The target is a phage-related protein from Xylella fastidiosa.

Target sequence: MKSENDNADYSIILSQLRIARLFGHNLLVLKDNSGKLISEIDGLATSKNGETKPVGYLPSDRLKAFEFKSALLYKSSQAQIALINANKEICLNKWNVALNAITLINTKNLPYPIFGLGKNSNSVTSTLIRCMDLHEPQIPSGGIAPFSGEILLSEAEIEKLQSALISR

Starting minibinder: QFTPEEFKKIAEIARFAMHFVIEYLEKSKDKEKAIKILEEMRENLEEQVIFFADISPDVAEVFKELAEEAEEFIEKLKSR

Predicted structure:
Amino acid sequence: MKSENDNADYSIILSQLRIARLFGHNLLVLKDNSGKLISEIDGLATSKNGETKPVGYLPSDRLKAFEFKSALLYKSSQAQIALINANKEICLNKWNVALNAITLINTKNLPYPIFGLGKNSNSVTSTLIRCMDLHEPQIPSGGIAPFSGEILLSEAEIEKLQSALISR
Amino acid sequence: QFTPEEFKKIAEIARFAMHFVIEYLEKSKDKEKAIKILEEMRENLEEQVIFFADISPDVAEVFKELAEEAEEFIEKLKSR
Repeated sequence: MKSENDNADYSIILSQLRIARLFGHNLLVLKDNSGKLISEIDGLATSKNGETKPVGYLPSDRLKAFEFKSALLYKSSQAQIALINANKEICLNKWNVALNAITLINTKNLPYPIFGLGKNSNSVTSTLIRCMDLHEPQIPSGGIAPFSGEILLSEAEIEKLQSALISR
Repeated sequence: QFTPEEFKKIAEIARFAMHFVIEYLEKSKDKEKAIKILEEMRENLEEQVIFFADISPDVAEVFKELAEEAEEFIEKLKSR
């Protein structure tokens, strides 16, 4: 069995795309031990036809979360902070909890509050951080990320997601 | 209940998002589709006025102003 380079850290990073000069869209990325982006997760407004949108404004718009296997919105120049640096196994286990949380969030088919005035894509990111059992810091030099810190899942749902990983 | 600073941020977000959506819809080649979308957005804005009426009259007033702006833009598009 070939050994991966487990001596160097993987990382899960909270990063912020600035929208105009004032507001931020928080997103998550997973990087391998060489600093290469493996995956990106975003909460996004989604039309009734399944198309992603930069902001929701129709009653039919939904709040969904998505994983991308390459950079969609992430740039290394963004204001960002590592949530965790750890070996591959620890980071991938955390990331898998986030992916399971995405499935649960999307099943709820939550409405997107008009103009993001309520729990929005930043709330998706905060919820995933909570599900991964990580602390959500302030992003150095970050802007305003409206409704970050708001949580979309109940404590019972979060505990179930966390327990499923441990019991295997 | 919002603090004065929280209200200012809510108003800034709402006005920025409204202008962003209007610019997005102005680029539409399908005028009739853009008008239909704007009518649905105006209806959504009016629902927010009702929702916030007892929670924060100041926020409800921002949504009322935006609904009126949407109506004005709709009339502008219809007149072209």

All structures and binding outcomes here come from prediction, not measurement.

## Variant 1: L25K

Binder L25, on helix 1, only grazes target Y57. Predicted affinity after L25K stands below that of the parent, here the starting design. The variant cannot be placed reliably on the target, which so marginal a contact does not explain.

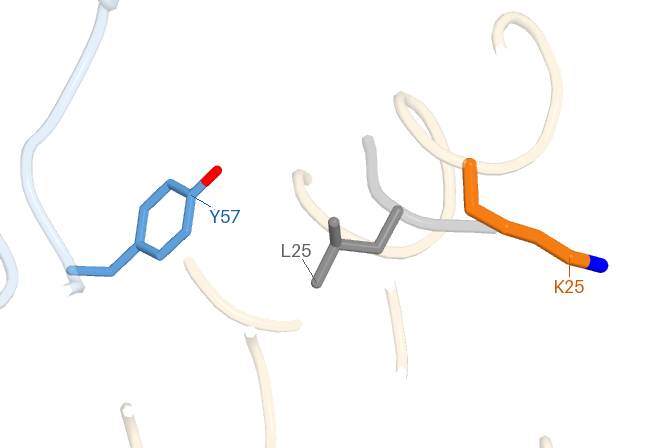
L25K overlaid on the parent's pose near target Y57, with the old side chain gray, the new one orange and target residues blue. Throughout, dashed lines are the polar contacts of just the one model drawn; the text goes by what most predictions agree on, which may be fewer bonds.

## Variant 2: I13M/V21A

On helix 1, I13 rests against target F23, L117 and P146, and V21 against target Y57. Carrying I13M/V21A, the binder forms a stronger predicted interaction and becomes the new parent.

M13 keeps target L117 and P146 while trading F23 for F115, G116 and F147, and A21 just brushes target P54. The binder shifts, gaining contacts such as its F20 with target L17 and losing others such as its M18 with target F115. Flexible methionine may fit these loops better, but neither mutation is tested alone.

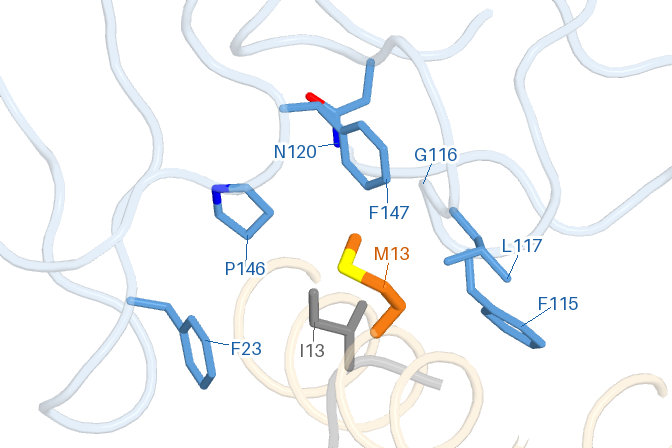
I13M among target F23, F115, G116, L117, P146 and F147.

## Variant 3: I37T

Binder I37, on helix 2, hydrogen-bonds through its backbone to target Y57. With I37T in place, the binder is predicted to bind worse, so I37 stays. The backbone bond survives, but binder M13 loses target F147. A smaller, polar side chain may subtly alter how the helices sit, though the local contacts show no cause.

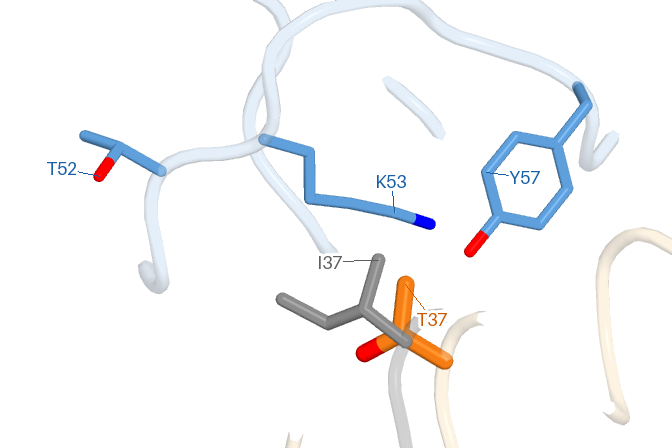
I37T beside target T52, K53 and Y57.

## Variant 4: F20L

Binder F20, on helix 1, nestles among target L17, I19, H25, P54, V55 and L73. After F20L, the binder is expected to show a large loss in affinity, and the parent is kept. No dependable binding mode emerges. Leucine is hydrophobic too, but probably lacks the reach and flat surface to fill this pocket.

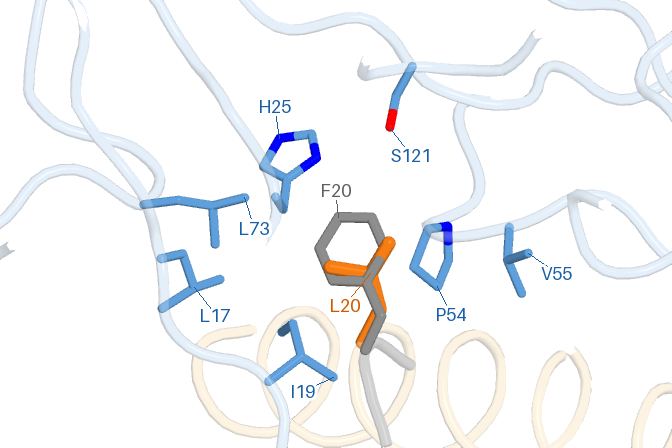
F20L surrounded by target L17, I19, H25, P54, V55 and L73.

## Variant 5: F16Y

Binder F16, a helical turn from F20, lies against target I19, F23 and P146. Predicted affinity after F16Y stands far above that of the parent, and the mutation is carried forward.

Y16 retains that packing, adds target G24, and hydrogen-bonds to the G24 backbone and to target N122. The hydroxyl is the only addition, so the gain likely comes from reaching these polar partners without giving up the ring's hydrophobic contacts.

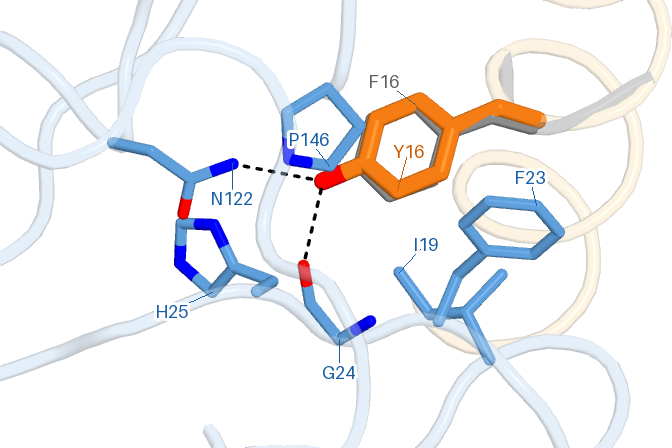
F16Y with target I19, F23, G24, N122 and P146.

## Variant 6: Y16L/K33R

Binder Y16 has the packing and hydrogen bonds just described, while K33, on helix 2, skims target E51 and T52. Carrying Y16L/K33R, the binder forms a weaker modelled interaction than the parent, and neither mutation is kept.

L16 touches only target F23, and R33 hydrogen-bonds to target T52, including its backbone. Binder M13 also loses target F147, and binder N44 its bond to the target Y57 backbone. Losing the tyrosine plausibly outweighs anything arginine adds, although this pair cannot separate the effects.

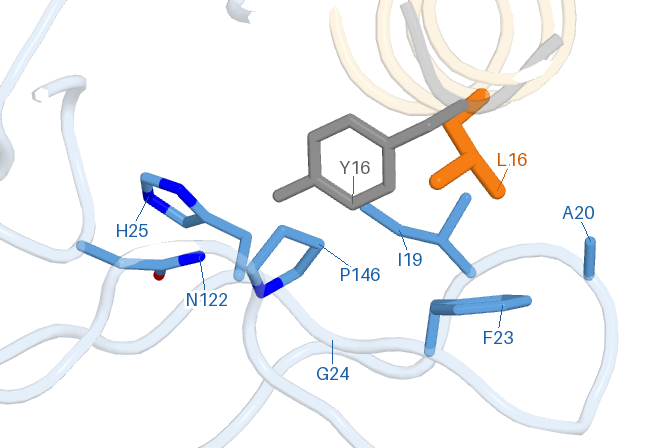
Y16L with target I19, F23, G24, N122 and P146.

## Variant 7: K9A/I37T

In the current parent, K9 on helix 1 leans on target L117, and I37 on target K53. With K9A/I37T in place, predicted binding is far worse, so both are dropped.

A9 has only a glancing contact with target F23, as does T37 with target Y57 and L58. The binder moves, and despite some new contacts, its Y16 loses target I19 and G24, including the backbone hydrogen bond. Unseating that tyrosine may account for the loss. I37T was unfavorable in an earlier parent, but the share due to K9A is unknown.

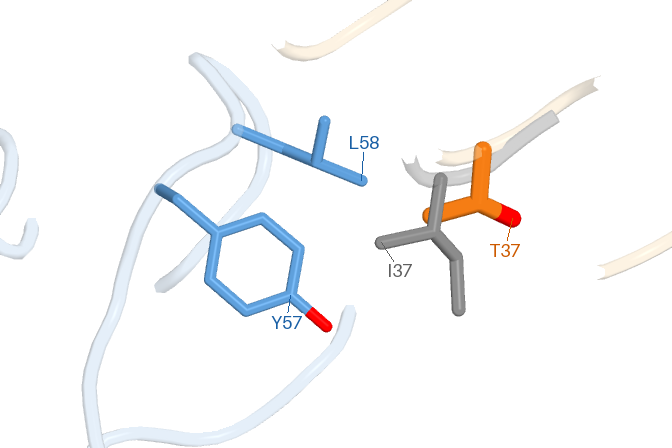
I37T near target Y57 and L58, with the parent overlaid on the variant's pose.

## Variant 8: F20A

Binder F20 fills the pocket that includes target I19, P54 and V55. After F20A, the binder shows a steep loss in computed affinity, and F20 stays. The complex has no trustworthy arrangement. As with leucine, the likely problem is unfilled space, since alanine leaves just a methyl group.

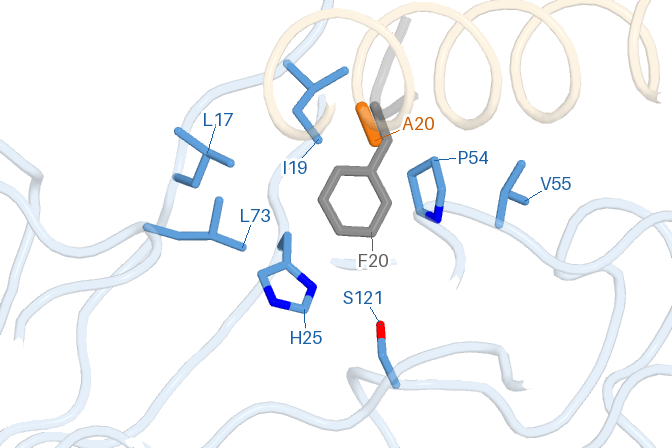
F20A amid target L17, I19, H25, P54, V55 and L73.

## Variant 9: E23D

Binder E23, on helix 1, makes faint contact with target L17 and R18. Predicted affinity after E23D falls below that of the parent, which is retained. D23 keeps the negative charge and sits just as loosely by target R18 and I19, so the contacts offer little explanation. Aspartate's poorer helix propensity is one possibility.

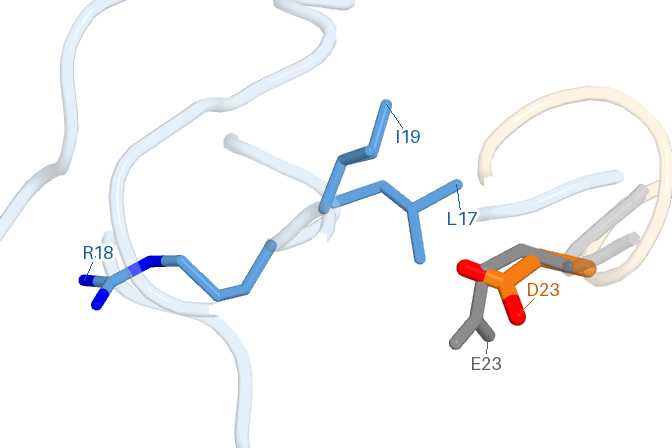
E23D next to target L17, R18 and I19.

## Variant 10: K33E/F52W

On helix 2, K33 lightly touches target E51 and T52, and F52 has no consistent target contact. Carrying K33E/F52W, the binder forms a predicted interaction that roughly matches the parent's, and the pair is not adopted.

E33 puts a negative charge near target E51, while W52 also finds no lasting partner. Both positions seem peripheral enough to tolerate change, though opposing effects could be cancelling.

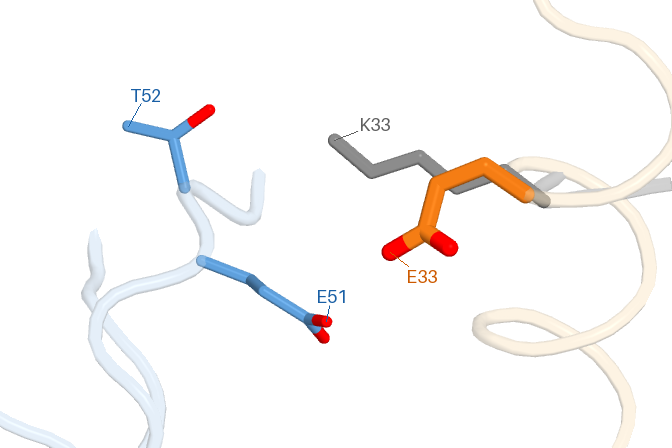
K33E beside target E51 and T52.

## Variant 11: Y16N

Binder Y16 sets its ring against target I19, F23 and P146 and hydrogen-bonds to target G24 and N122. With Y16N in place, the binder is expected to bind far worse, so tyrosine remains. The variant's position on the target is uncertain. Asparagine can form hydrogen bonds, but it has no ring and is probably too short to reach the same partners.

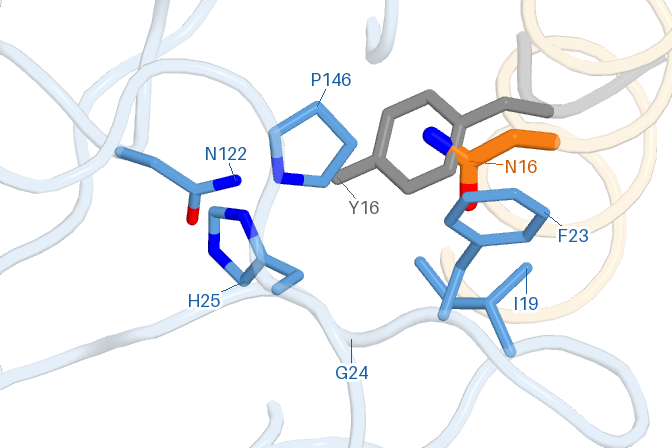
Y16N with target I19, F23, G24, N122 and P146.

## Variant 12: F20Q

The pocket around binder F20 is largely nonpolar, lined by target L17, I19, V55 and L73 among others. After F20Q, the binder is predicted to show a large loss in affinity, and the mutation is discarded. No convincing complex results. A polar amide presumably replaces neither the ring's bulk nor its hydrophobicity.

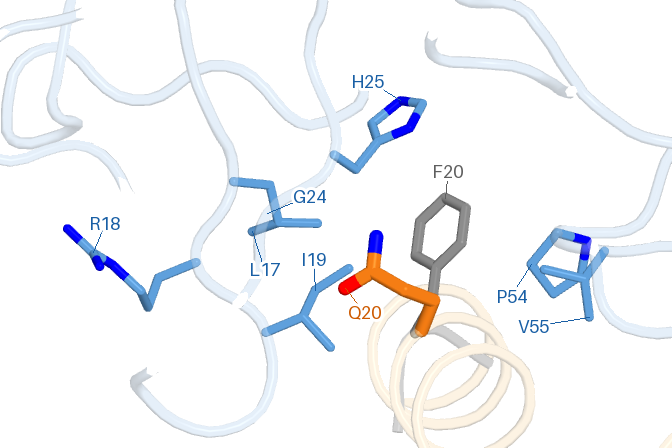
F20Q overlaid on the parent's pose among target L17, I19, H25, P54 and V55.

## Variant 13: K9L

Binder K9 lies against target L117. Modelled affinity after K9L stands about level with that of the parent, so K9 stays. L9 makes the same contact, suggesting that lysine contributes through its hydrocarbon stem and that its charge matters little.

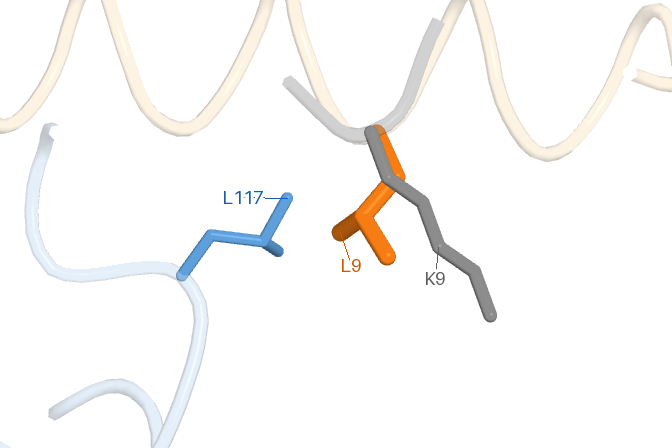
K9L against target L117.

## Variant 14: A14G

Binder A14, on helix 1, touches target F115. Carrying A14G, the binder forms an interaction predicted to be about as strong as the parent's, and the parent is unchanged. G14 hardly reaches target F115. The methyl group may be dispensable because other binder residues also cover that ring.

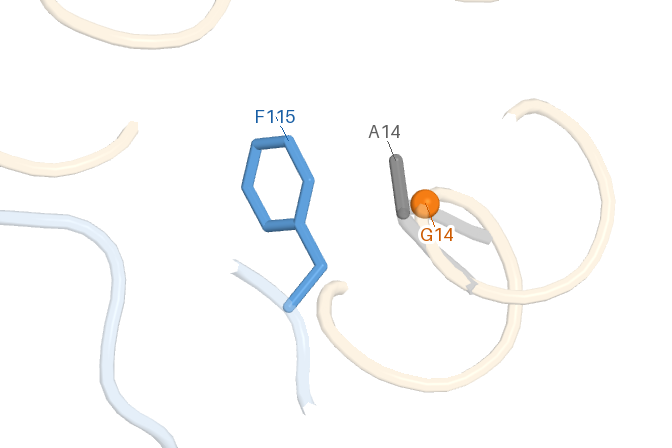
A14G beside target F115.

## Variant 15: E40I

Binder E40, on helix 2, forms a salt bridge with target K53, hydrogen-bonds to target Y57, and rests against both Y57 and L58. With E40I in place, the binder is predicted to bind far worse, and E40 is kept. No reliable placement is found. Isoleucine can make neither polar interaction, which is the likely cause.

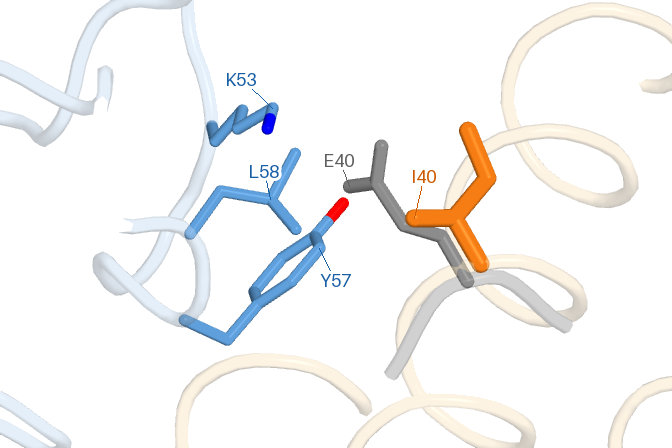
E40I with target K53, Y57 and L58.

## What the predictions favor

The best design is variant 5, which carries I13M/F16Y/V21A and is predicted to bind far better than the start, with a confidently modelled interface.

Final sequence: QFTPEEFKKIAEMARYAMHFAIEYLEKSKDKEKAIKILEEMRENLEEQVIFFADISPDVAEVFKELAEEAEEFIEKLKSR

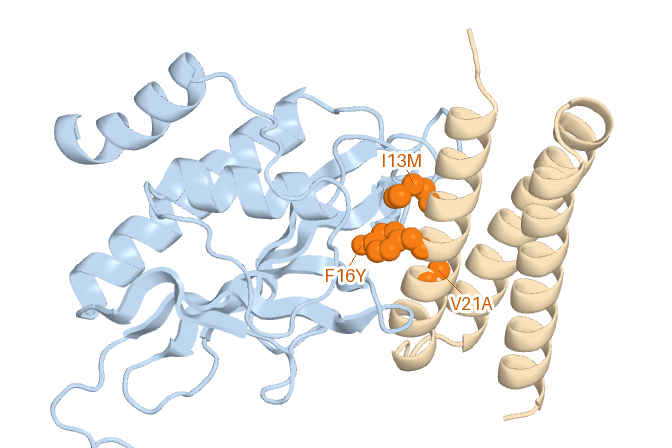
The final complex, with the target pale blue, the binder pale orange and the I13M/F16Y/V21A side chains as orange spheres.

The predictions favor aromatic anchors on binder helix 1. Position 20 prefers phenylalanine in the pocket around target I19, P54 and V55. Position 16 prefers tyrosine, which combines ring packing with hydrogen bonds to target G24 and N122. Binder M13, spanning the target's F115–L117 and P146–F147 loops, is favored together with a small A21. On helix 2, position 40 favors glutamate facing target K53 and Y57.

Binder positions 9 and 14 accept leucine and glycine respectively, and K33E/F52W is tolerated as a pair, all without predicted gain. The changes to avoid, on these predictions, are L25K, E23D and I37T, and above all smaller, nonaromatic side chains at 16 or 20 and a hydrophobic one such as isoleucine at 40.